The starting design was a nanobody directed at a bacterial Ig-like domain-containing protein from Thermococcus, and it sat across the target's β-strands mainly through CDR2. Binding effects described here, like the structures, are model predictions and not experimental findings. Numbering is sequential along each chain, with no antibody scheme applied.

Target: MKIIKVPSKDSVGIIPYGSPPEVELEIQVKQRKGELILWVTNPNTTKVEIDNEVELYEYIGYWQKLDPGIVFLRKRIVLIPGETIEQKLPLELPPGRYRVVKHAYVNGARVRVEKEFTVR

Starting design: QVQLVESGGGLVQAGGSLRLSCAASRRISSFYSMAWFRQAPGKEREFVAKIIIEIDFPTYGDSVKGRFTISRDKGKNTVYLQMDSLKPEDTAVYYCAAVRIVRGLRLGDTDDYWGQGTQVTVSS

Predicted starting complex, target first:
């Protein structure tokens, strides 16, 4: 896990640049007939908030965002340590290379979490 | 209606290994997930490892990743926690837990069934 460090009070006014805050989410994806299933687990020692929304991309020489026609209610989901949610999307992906994106929140900062997967 | 019994705890030197077992009164395939948690004196319960049964996929807590391995015996009612490279900070009572009923979207921390725990003590 990488953390953006705030300078000491003697360095007020300059925040060192570094990697954005990392949060680990364990994302697993499985295509069933007619349903794309996500499992999202919080492996951290502290709670994590995530968006309900799931973004989906396909690789076609570059990453293209898909619009599967799924409407997500705007809400945040709190995951306590070790908690898993299961999201079932009514979607049948053709064979290809894909990426799901979930957004998490760490100390108010929005963090992008990605998982690549393949459908045969 | 489900019983979980942990075994394999004990005293071990730092750097050593232990293997915990969790025997269930039902087949593991009847659960959505099985997990290990631990609690040291004066501390809150900590997530250690989980396996999602449908995909046979493990997830590990940050503090044990790379050192511990959760597994199951497909022909038996047993889940294991292999603990390697043990540290004094791993000293705790270890609990097995199982989720049988999914509530809404969650395979939650409120697992349906818990064992009584097994003590692991890691000396320096």
């Amino acid at each position: 896990m990488k953390i953006i460090k705030v300078p000491s009070k003697d360095s007020v006014g300059i925040i060192p640049y570094g990697s954005p805050p990392e949060v680990e989410l364990e994302i697993q994806v499985k295509q069933r007939k007619g349903e794309l299933i996500l499992w999202v687990t919080n492996p951290n020692t502290t709670k994590v908030e995530i968006d309900n929304e799931v973004e989906l991309y396909e690789y076609i020489g570059y990453w293209q965002k898909l619009d599967p026609g799924i409407v997500f209610l705007r809400k945040r989901i709190v995951l306590i340590p070790g908690e898993t949610i299961e999201q079932k999307l009514p979607l049948e992906l053709p064979p290809g290379r894909y990426r799901v994106v979930k957004h998490a929140y760490v100390n108010g900062a929005r963090v992008r979490v990605e998982k690549e997967f393949t459908v045969r | 209606q489900v019983q979980l019994v942990e075994s394999g705890g004990g005293l071990v030197q730092a750097g050593g290994s232990l293997r915990l077992s969790c025997a269930a009164s039902r087949r593991i395939s009847s659960f959505y997930s099985m997990a290990w948690f631990r609690q040291a004196p004066g501390k809150e319960r900590e997530f250690v490892a989980k396996i999602i049964i449908e995909i046979d996929f493990p997830t590990y807590g940050d503090s044990v990743k790379g050192r511990f391995t959760i597994s199951r015996d497909k022909g038996k009612n047993t889940v294991y926690l292999q603990m390697d490279s043990l540290k004094p900070e791993d000293t705790a009572v270890y609990y097995c837990a199982a989720v049988r009923i999914v509530r809404g979207l969650r395979l939650g921390d409120t697992d349906d069934y818990w064992g009584q725990g097994t003590q692991v003590t890691v000396s320096s």

The binder's Ile52, Glu54 and Ile55 gathered around target Trp39, with Glu54 also forming salt bridges to target Lys30 and Arg32. Binder Phe57 and Thr59 lay against target Glu26, while binder Lys50 hydrogen-bonded to target Thr84 and the Gly82 backbone.

Round 1 flagged Y32M with L105D as probably far tighter than the start, and this became the working design. Neither original residue had held a steady contact. Met32, in CDR1, now packed against target Trp39 and Thr84, whereas Asp105, in CDR3, only grazed target Lys88. The pose shifted, bringing binder Ile101 onto target Glu86. Flexible methionine may fit beside the tryptophan better than a rigid ring, though the two substitutions were not separated.

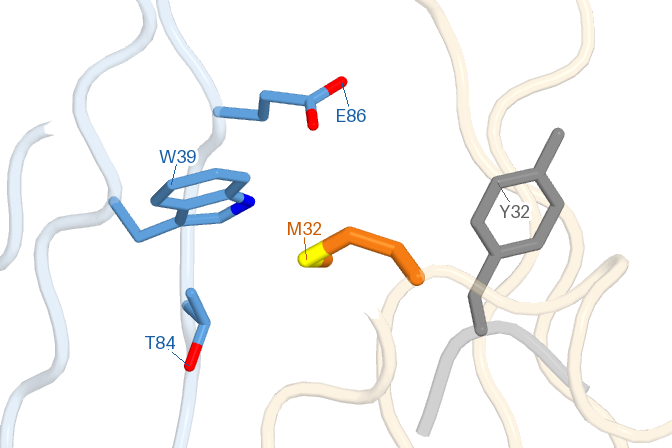
Y32M near target Trp39, Thr84 and Glu86, with the old side chain gray, the new one orange and target residues blue. The close-ups each come from a single predicted structure, whose polar contacts are dashed; only those that persist from model to model count as bonds in the text.

Round 2's E54I, I55D and T59P variant was dropped, predicted to bind far worse. No reliable pose emerged. The substitutions removed the acid paired with target Lys30 and Arg32, put a charge where isoleucine had covered Trp39, and placed a backbone-restricting proline where threonine had met Glu26 and Thr41. Any of these could have been responsible.

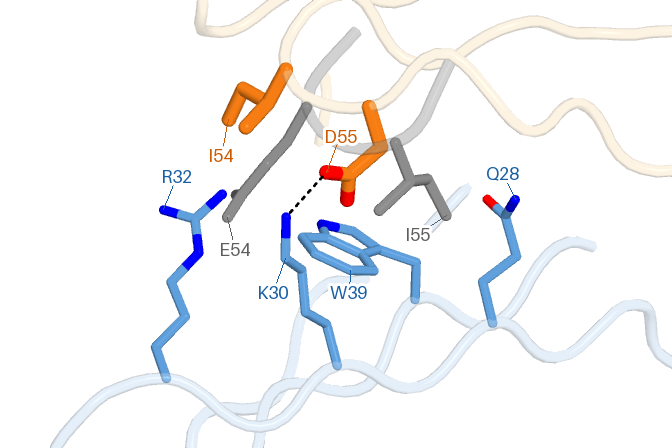
E54I and I55D with target Gln28, Lys30, Arg32 and Trp39.

For the I52V variant in round 3, predicted affinity declined. Valine still touched target Trp39, as isoleucine had, and binder Phe37 gained a contact with target Gly82. Being one carbon shorter, valine probably filled the space against the indole ring less completely.

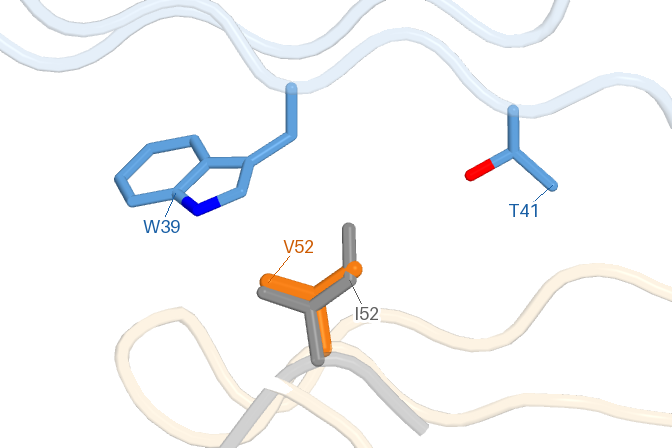
I52V beside target Trp39 and Thr41.

Round 4 flagged F57W with I101V as probably indistinguishable from the working design, which was retained. Trp57 kept phenylalanine's packing on target Gln28 and exchanged packing on Glu26 for a hydrogen bond. Val101 rested on target Glu86 as isoleucine had. Either both substitutions were tolerated or their effects cancelled.

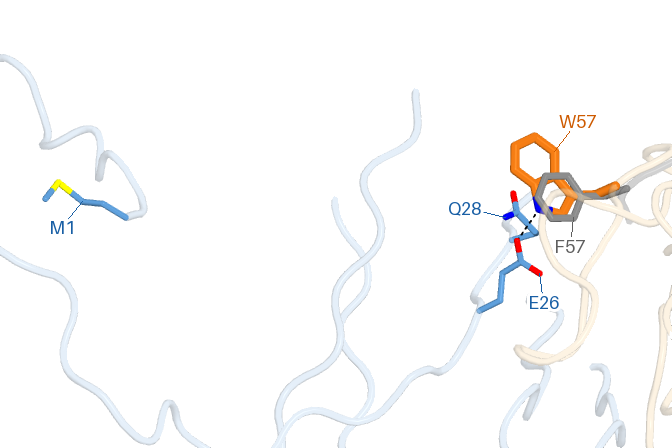
F57W with target Glu26 and Gln28.

Round 5's D112T variant was a keeper, predicted to bind better. Neither aspartate nor threonine at this CDR3 position touched the target steadily, but binder Leu107 gained packing on target Ile85. Removing the charge may have let the loop settle differently, an indirect effect that the contacts cannot establish.

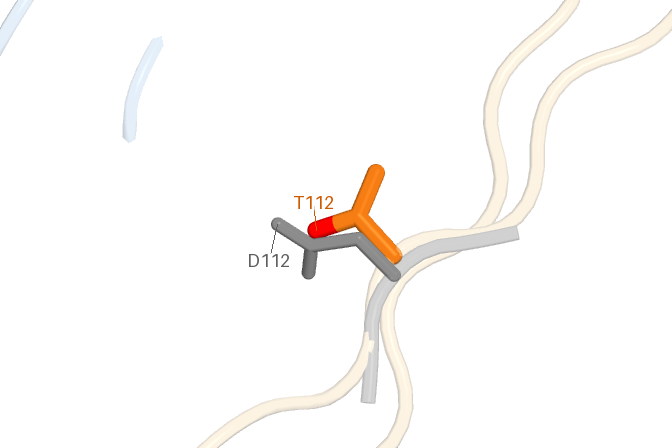
D112T, with no target residue near enough to be drawn.

For the M32Y and D105L variant in round 6, predicted affinity fell steeply and no dependable pose remained. This undid round 1, giving up methionine's packing on target Trp39 and Thr84 and aspartate's glancing contact with Lys88. The pair evidently still mattered with Thr112 present.

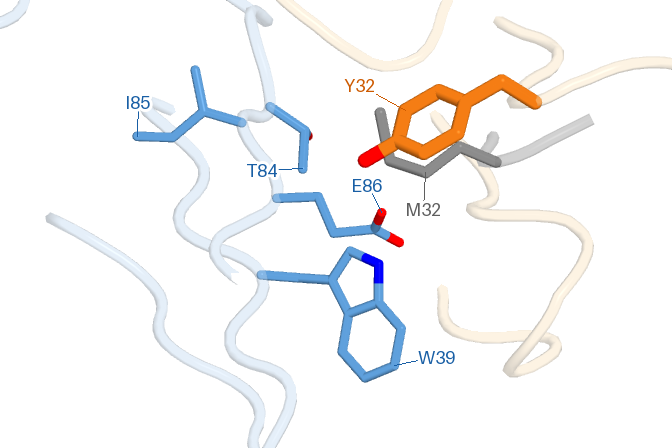
M32Y near target Trp39, Thr84, Ile85 and Glu86.

Round 7 flagged E54A with F57Y as probably looser than the working design. Ala54 still touched target Trp39 but lost both salt bridges. Tyr57 preserved the ring's packing on target Glu26 and Gln28 and added hydrogen bonds to each. Those bonds apparently could not make up for leaving Lys30 and Arg32 without their acidic partner.

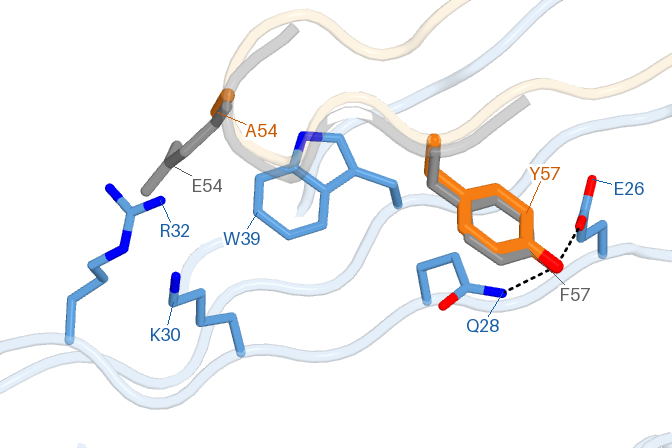
E54A and F57Y with target Glu26, Gln28, Lys30, Arg32 and Trp39.

Round 8's I101T and D105Y variant was set aside, with weaker binding predicted. Thr101 replaced packing on target Glu86 with a hydrogen bond, and Tyr105 lost the light contact with Lys88. Binder Arg106 also lost its hydrogen bond to the target's Val71 backbone, suggesting a disturbance that spread along CDR3.

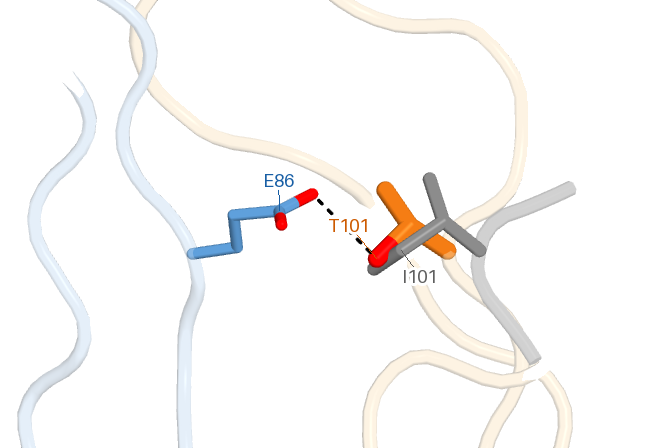
I101T beside target Glu86.

For the E54P, I55V and I101T variant in round 9, modelled affinity declined. Pro54 stayed on target Trp39 and made a backbone hydrogen bond to Lys30, but could form no salt bridges. Val55 kept isoleucine's partners, and Thr101 again hydrogen-bonded to Glu86. The missing charge was a plausible cause, although binder Thr59 and Leu107 also lost packing.

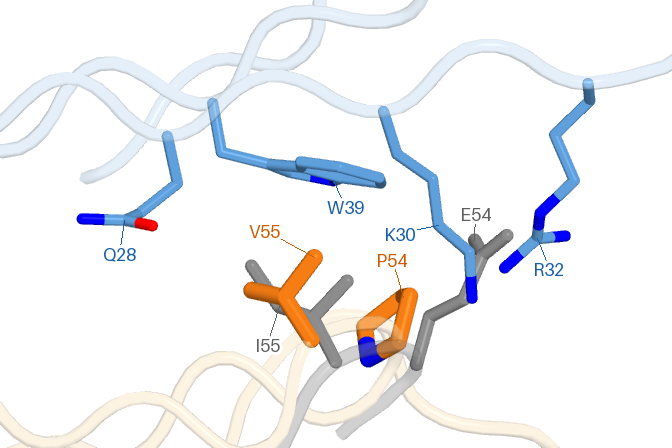
E54P and I55V with target Gln28, Lys30, Arg32 and Trp39.

Round 10 flagged I52D with F57L as probably far looser, and the model found no convincing pose. Ile52 had packed on target Trp39, and Phe57 on Glu26 and Gln28. Burying a carboxylate against tryptophan is costly because it must shed water, while leucine lacks a ring's broad face, so both may have contributed.

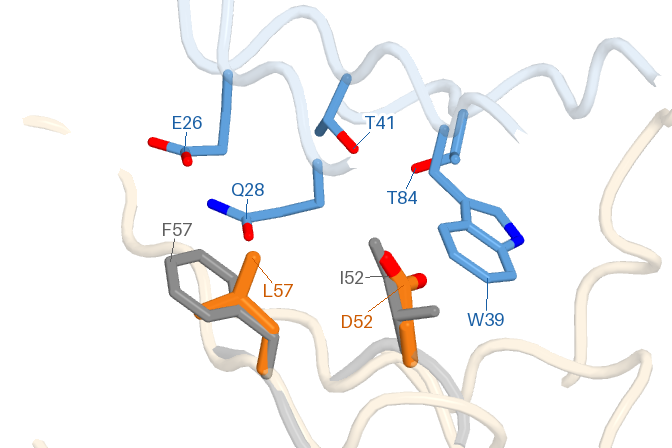
I52D and F57L, laid onto the earlier design's pose, with target Glu26, Gln28, Trp39, Thr41 and Thr84.

Round 11's K50N, E54D and D105A variant was dropped as a weaker predicted binder. Asn50 kept both of lysine's hydrogen bonds, trading packing on target Thr84 for Thr41. Asp54 kept both salt bridges but no longer packed on Lys30. Ala105 made no steady contact, and the binder's Arg106 again lost its bond to target Val71. Preserving the polar contacts in CDR2 was not sufficient.

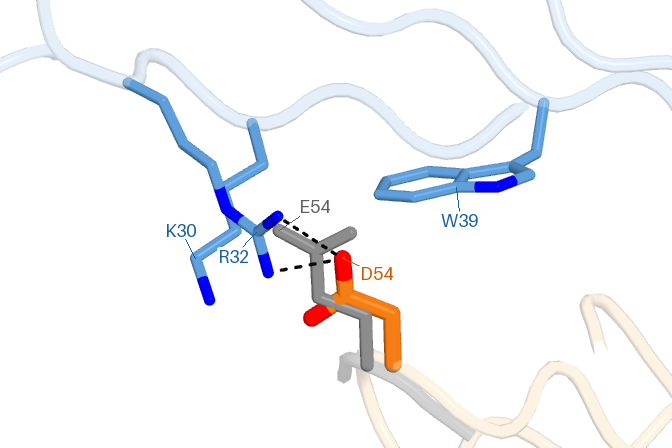
E54D with target Lys30, Arg32 and Trp39.

For the K50R and L107F variant in round 12, computed affinity decreased. Arg50 retained the hydrogen bonds to target Gly82 and Thr84 but lost the packing on Thr84. Phe107 left leucine's partners, target Ile77 and Ile85, for target Asn52 and Lys75, and neighboring Arg106 lost its Val71 bond. The ring may have been too bulky for that hydrophobic patch.

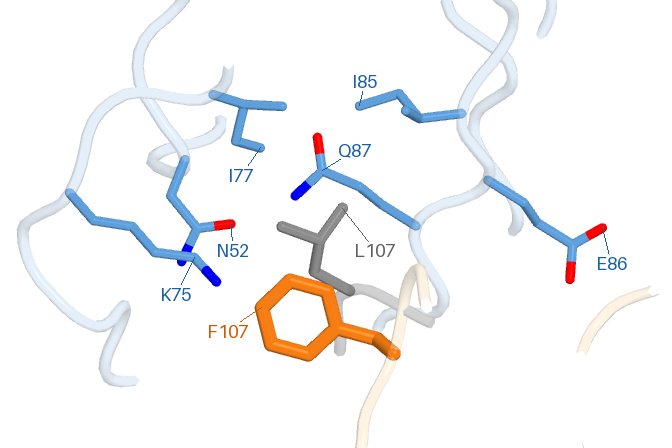
L107F among target Asn52, Lys75, Ile77 and Ile85.

Round 13 flagged I55L as probably looser than the working design. Leucine touched the same target residues as isoleucine, Gln28, Lys30 and Trp39, so the contacts did not explain the loss. Isoleucine's branch close to the backbone may suit this site better.

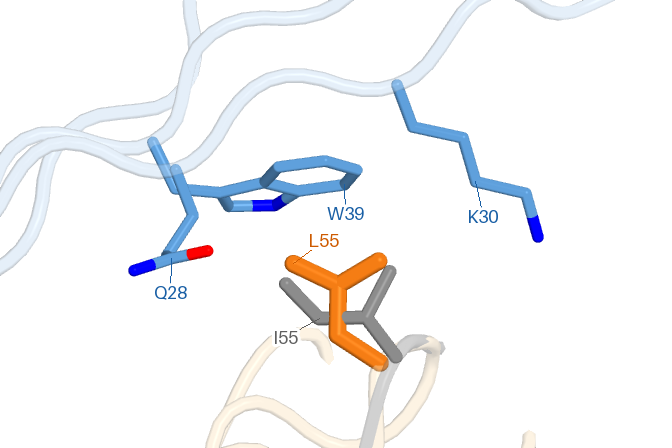
I55L against target Gln28, Lys30 and Trp39.

Round 14's M32H and I55D variant was discarded, predicted to bind far worse and lacking a trustworthy pose. Two nonpolar side chains that had packed on target Trp39 became polar or charged at once. As in round 2, Asp55 accompanied a collapse, but it was never tested alone.

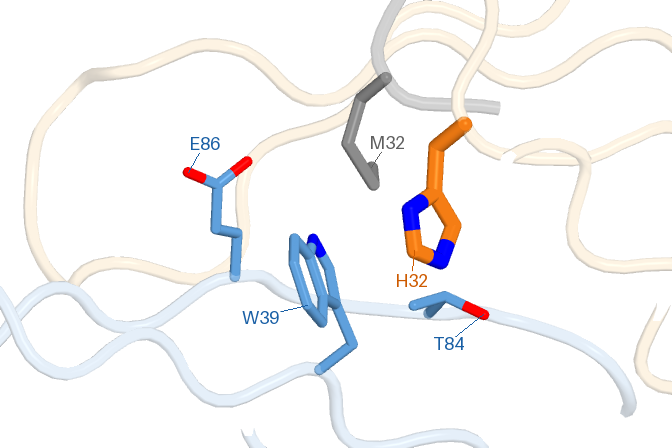
M32H near target Trp39, Thr84 and Glu86.

For the I101A and D105A variant in round 15, expected affinity declined. Ala101 only brushed target Glu86, where isoleucine had packed, and Ala105 lost touch with Lys88. Binder Arg106 and Leu107 also let go of target Val71 and Ile85, respectively. The small side chains may have left CDR3 less well supported.

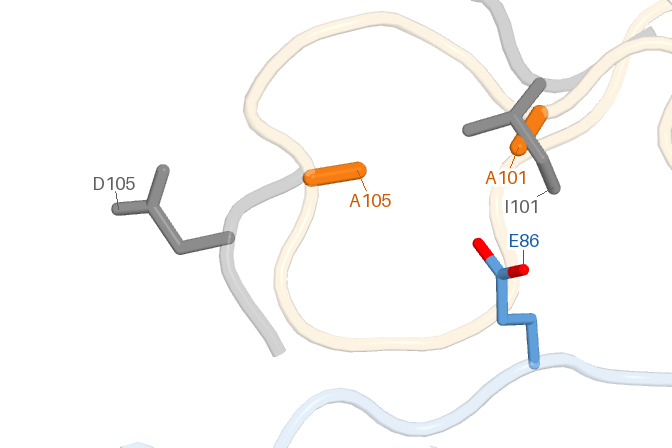
I101A and D105A, with target Glu86.

Round 16 flagged V99T, R103G and G108S as probably tighter, and all three entered the working design. Positions 99 and 103 made no steady contact before or after. Gly108 had formed a backbone-to-backbone hydrogen bond with target Glu86, which serine kept while adding packing and another hydrogen bond. A small hydroxyl group suits a nearby carboxylate, but indirect help from the other substitutions could not be excluded.

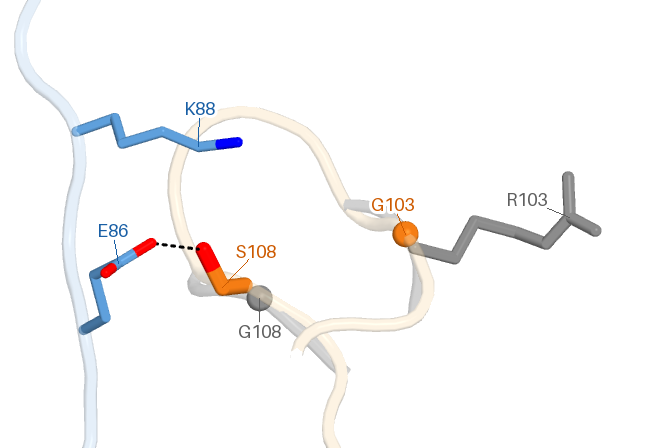
G108S and R103G, with target Glu86 and Lys88.

Round 17's M32A and S108G variant was dropped, with far weaker binding predicted. Ala32 no longer reached target Trp39 or Thr84, and Gly108 lost every contact with Glu86, including the backbone bond. Binder Phe37, Glu54 and Arg106 lost contacts too. Since glycine had been workable at 108 earlier, truncating methionine probably contributed.

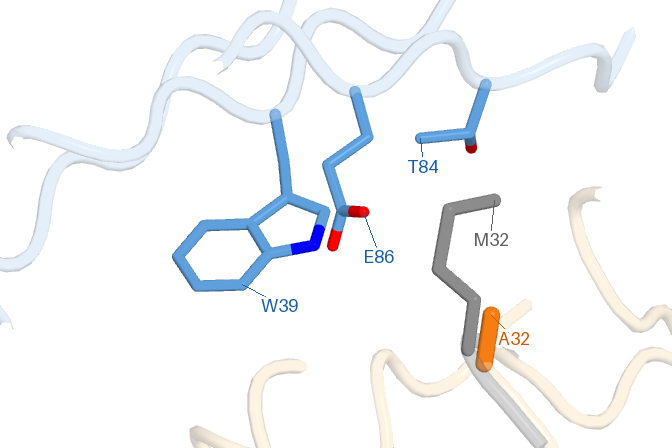
M32A near target Trp39, Thr84 and Glu86.

For the I55Y variant in round 18, predicted affinity fell sharply. Tyrosine kept contact with target Lys30 and Trp39 but left Gln28 for Arg32 and Ile37. The pose shifted, and binder Lys50 lost its bonds to target Gly82 and Thr84, gaining one to Gln28. The ring seemed too large to fit without displacing the binder.

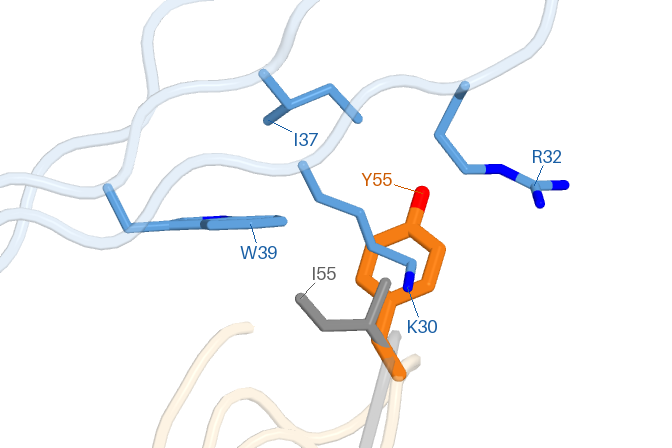
I55Y with target Lys30, Arg32, Ile37 and Trp39, the old binder laid onto the new pose.

The best design overall came from round 16 and carried Y32M, V99T, R103G, L105D, G108S and D112T. It had a confidently modelled interface and was predicted to bind far better than the start.

Final design: QVQLVESGGGLVQAGGSLRLSCAASRRISSFMSMAWFRQAPGKEREFVAKIIIEIDFPTYGDSVKGRFTISRDKGKNTVYLQMDSLKPEDTAVYYCAATRIVGGDRLSDTDTYWGQGTQVTVSS

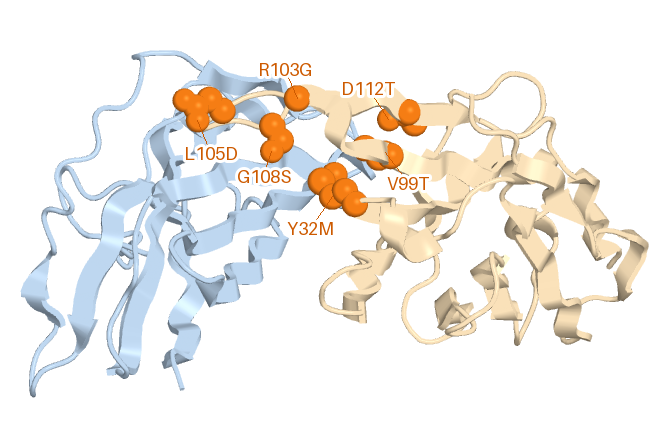
The whole final complex, with the target pale blue, the binder pale orange and side chains that differ from the start as orange spheres.

The predictions favor closely fitted nonpolar side chains around target Trp39, namely methionine at binder position 32 and isoleucine at 52 and 55. They favor an acid at 54 facing target Lys30 and Arg32, Lys50 bonded to target Gly82 and Thr84, and an aromatic ring at 57 over target Glu26 and Gln28. In CDR3 they favor Ser108 and an aliphatic residue at 101 against target Glu86, Leu107 on target Ile77 and Ile85, and Arg106 bonded to the target's Val71 and Lys88 backbone. Asp105 and Thr112 are worth retaining despite making little or no contact.

The clearest things to avoid, on these predictions, are shortening Ile52 and replacing Ile55 with leucine or tyrosine, each tested alone. Combined substitutions also argue against aspartate at 52 or 55, removing Met32 or the charge at 54, and a ring at 107.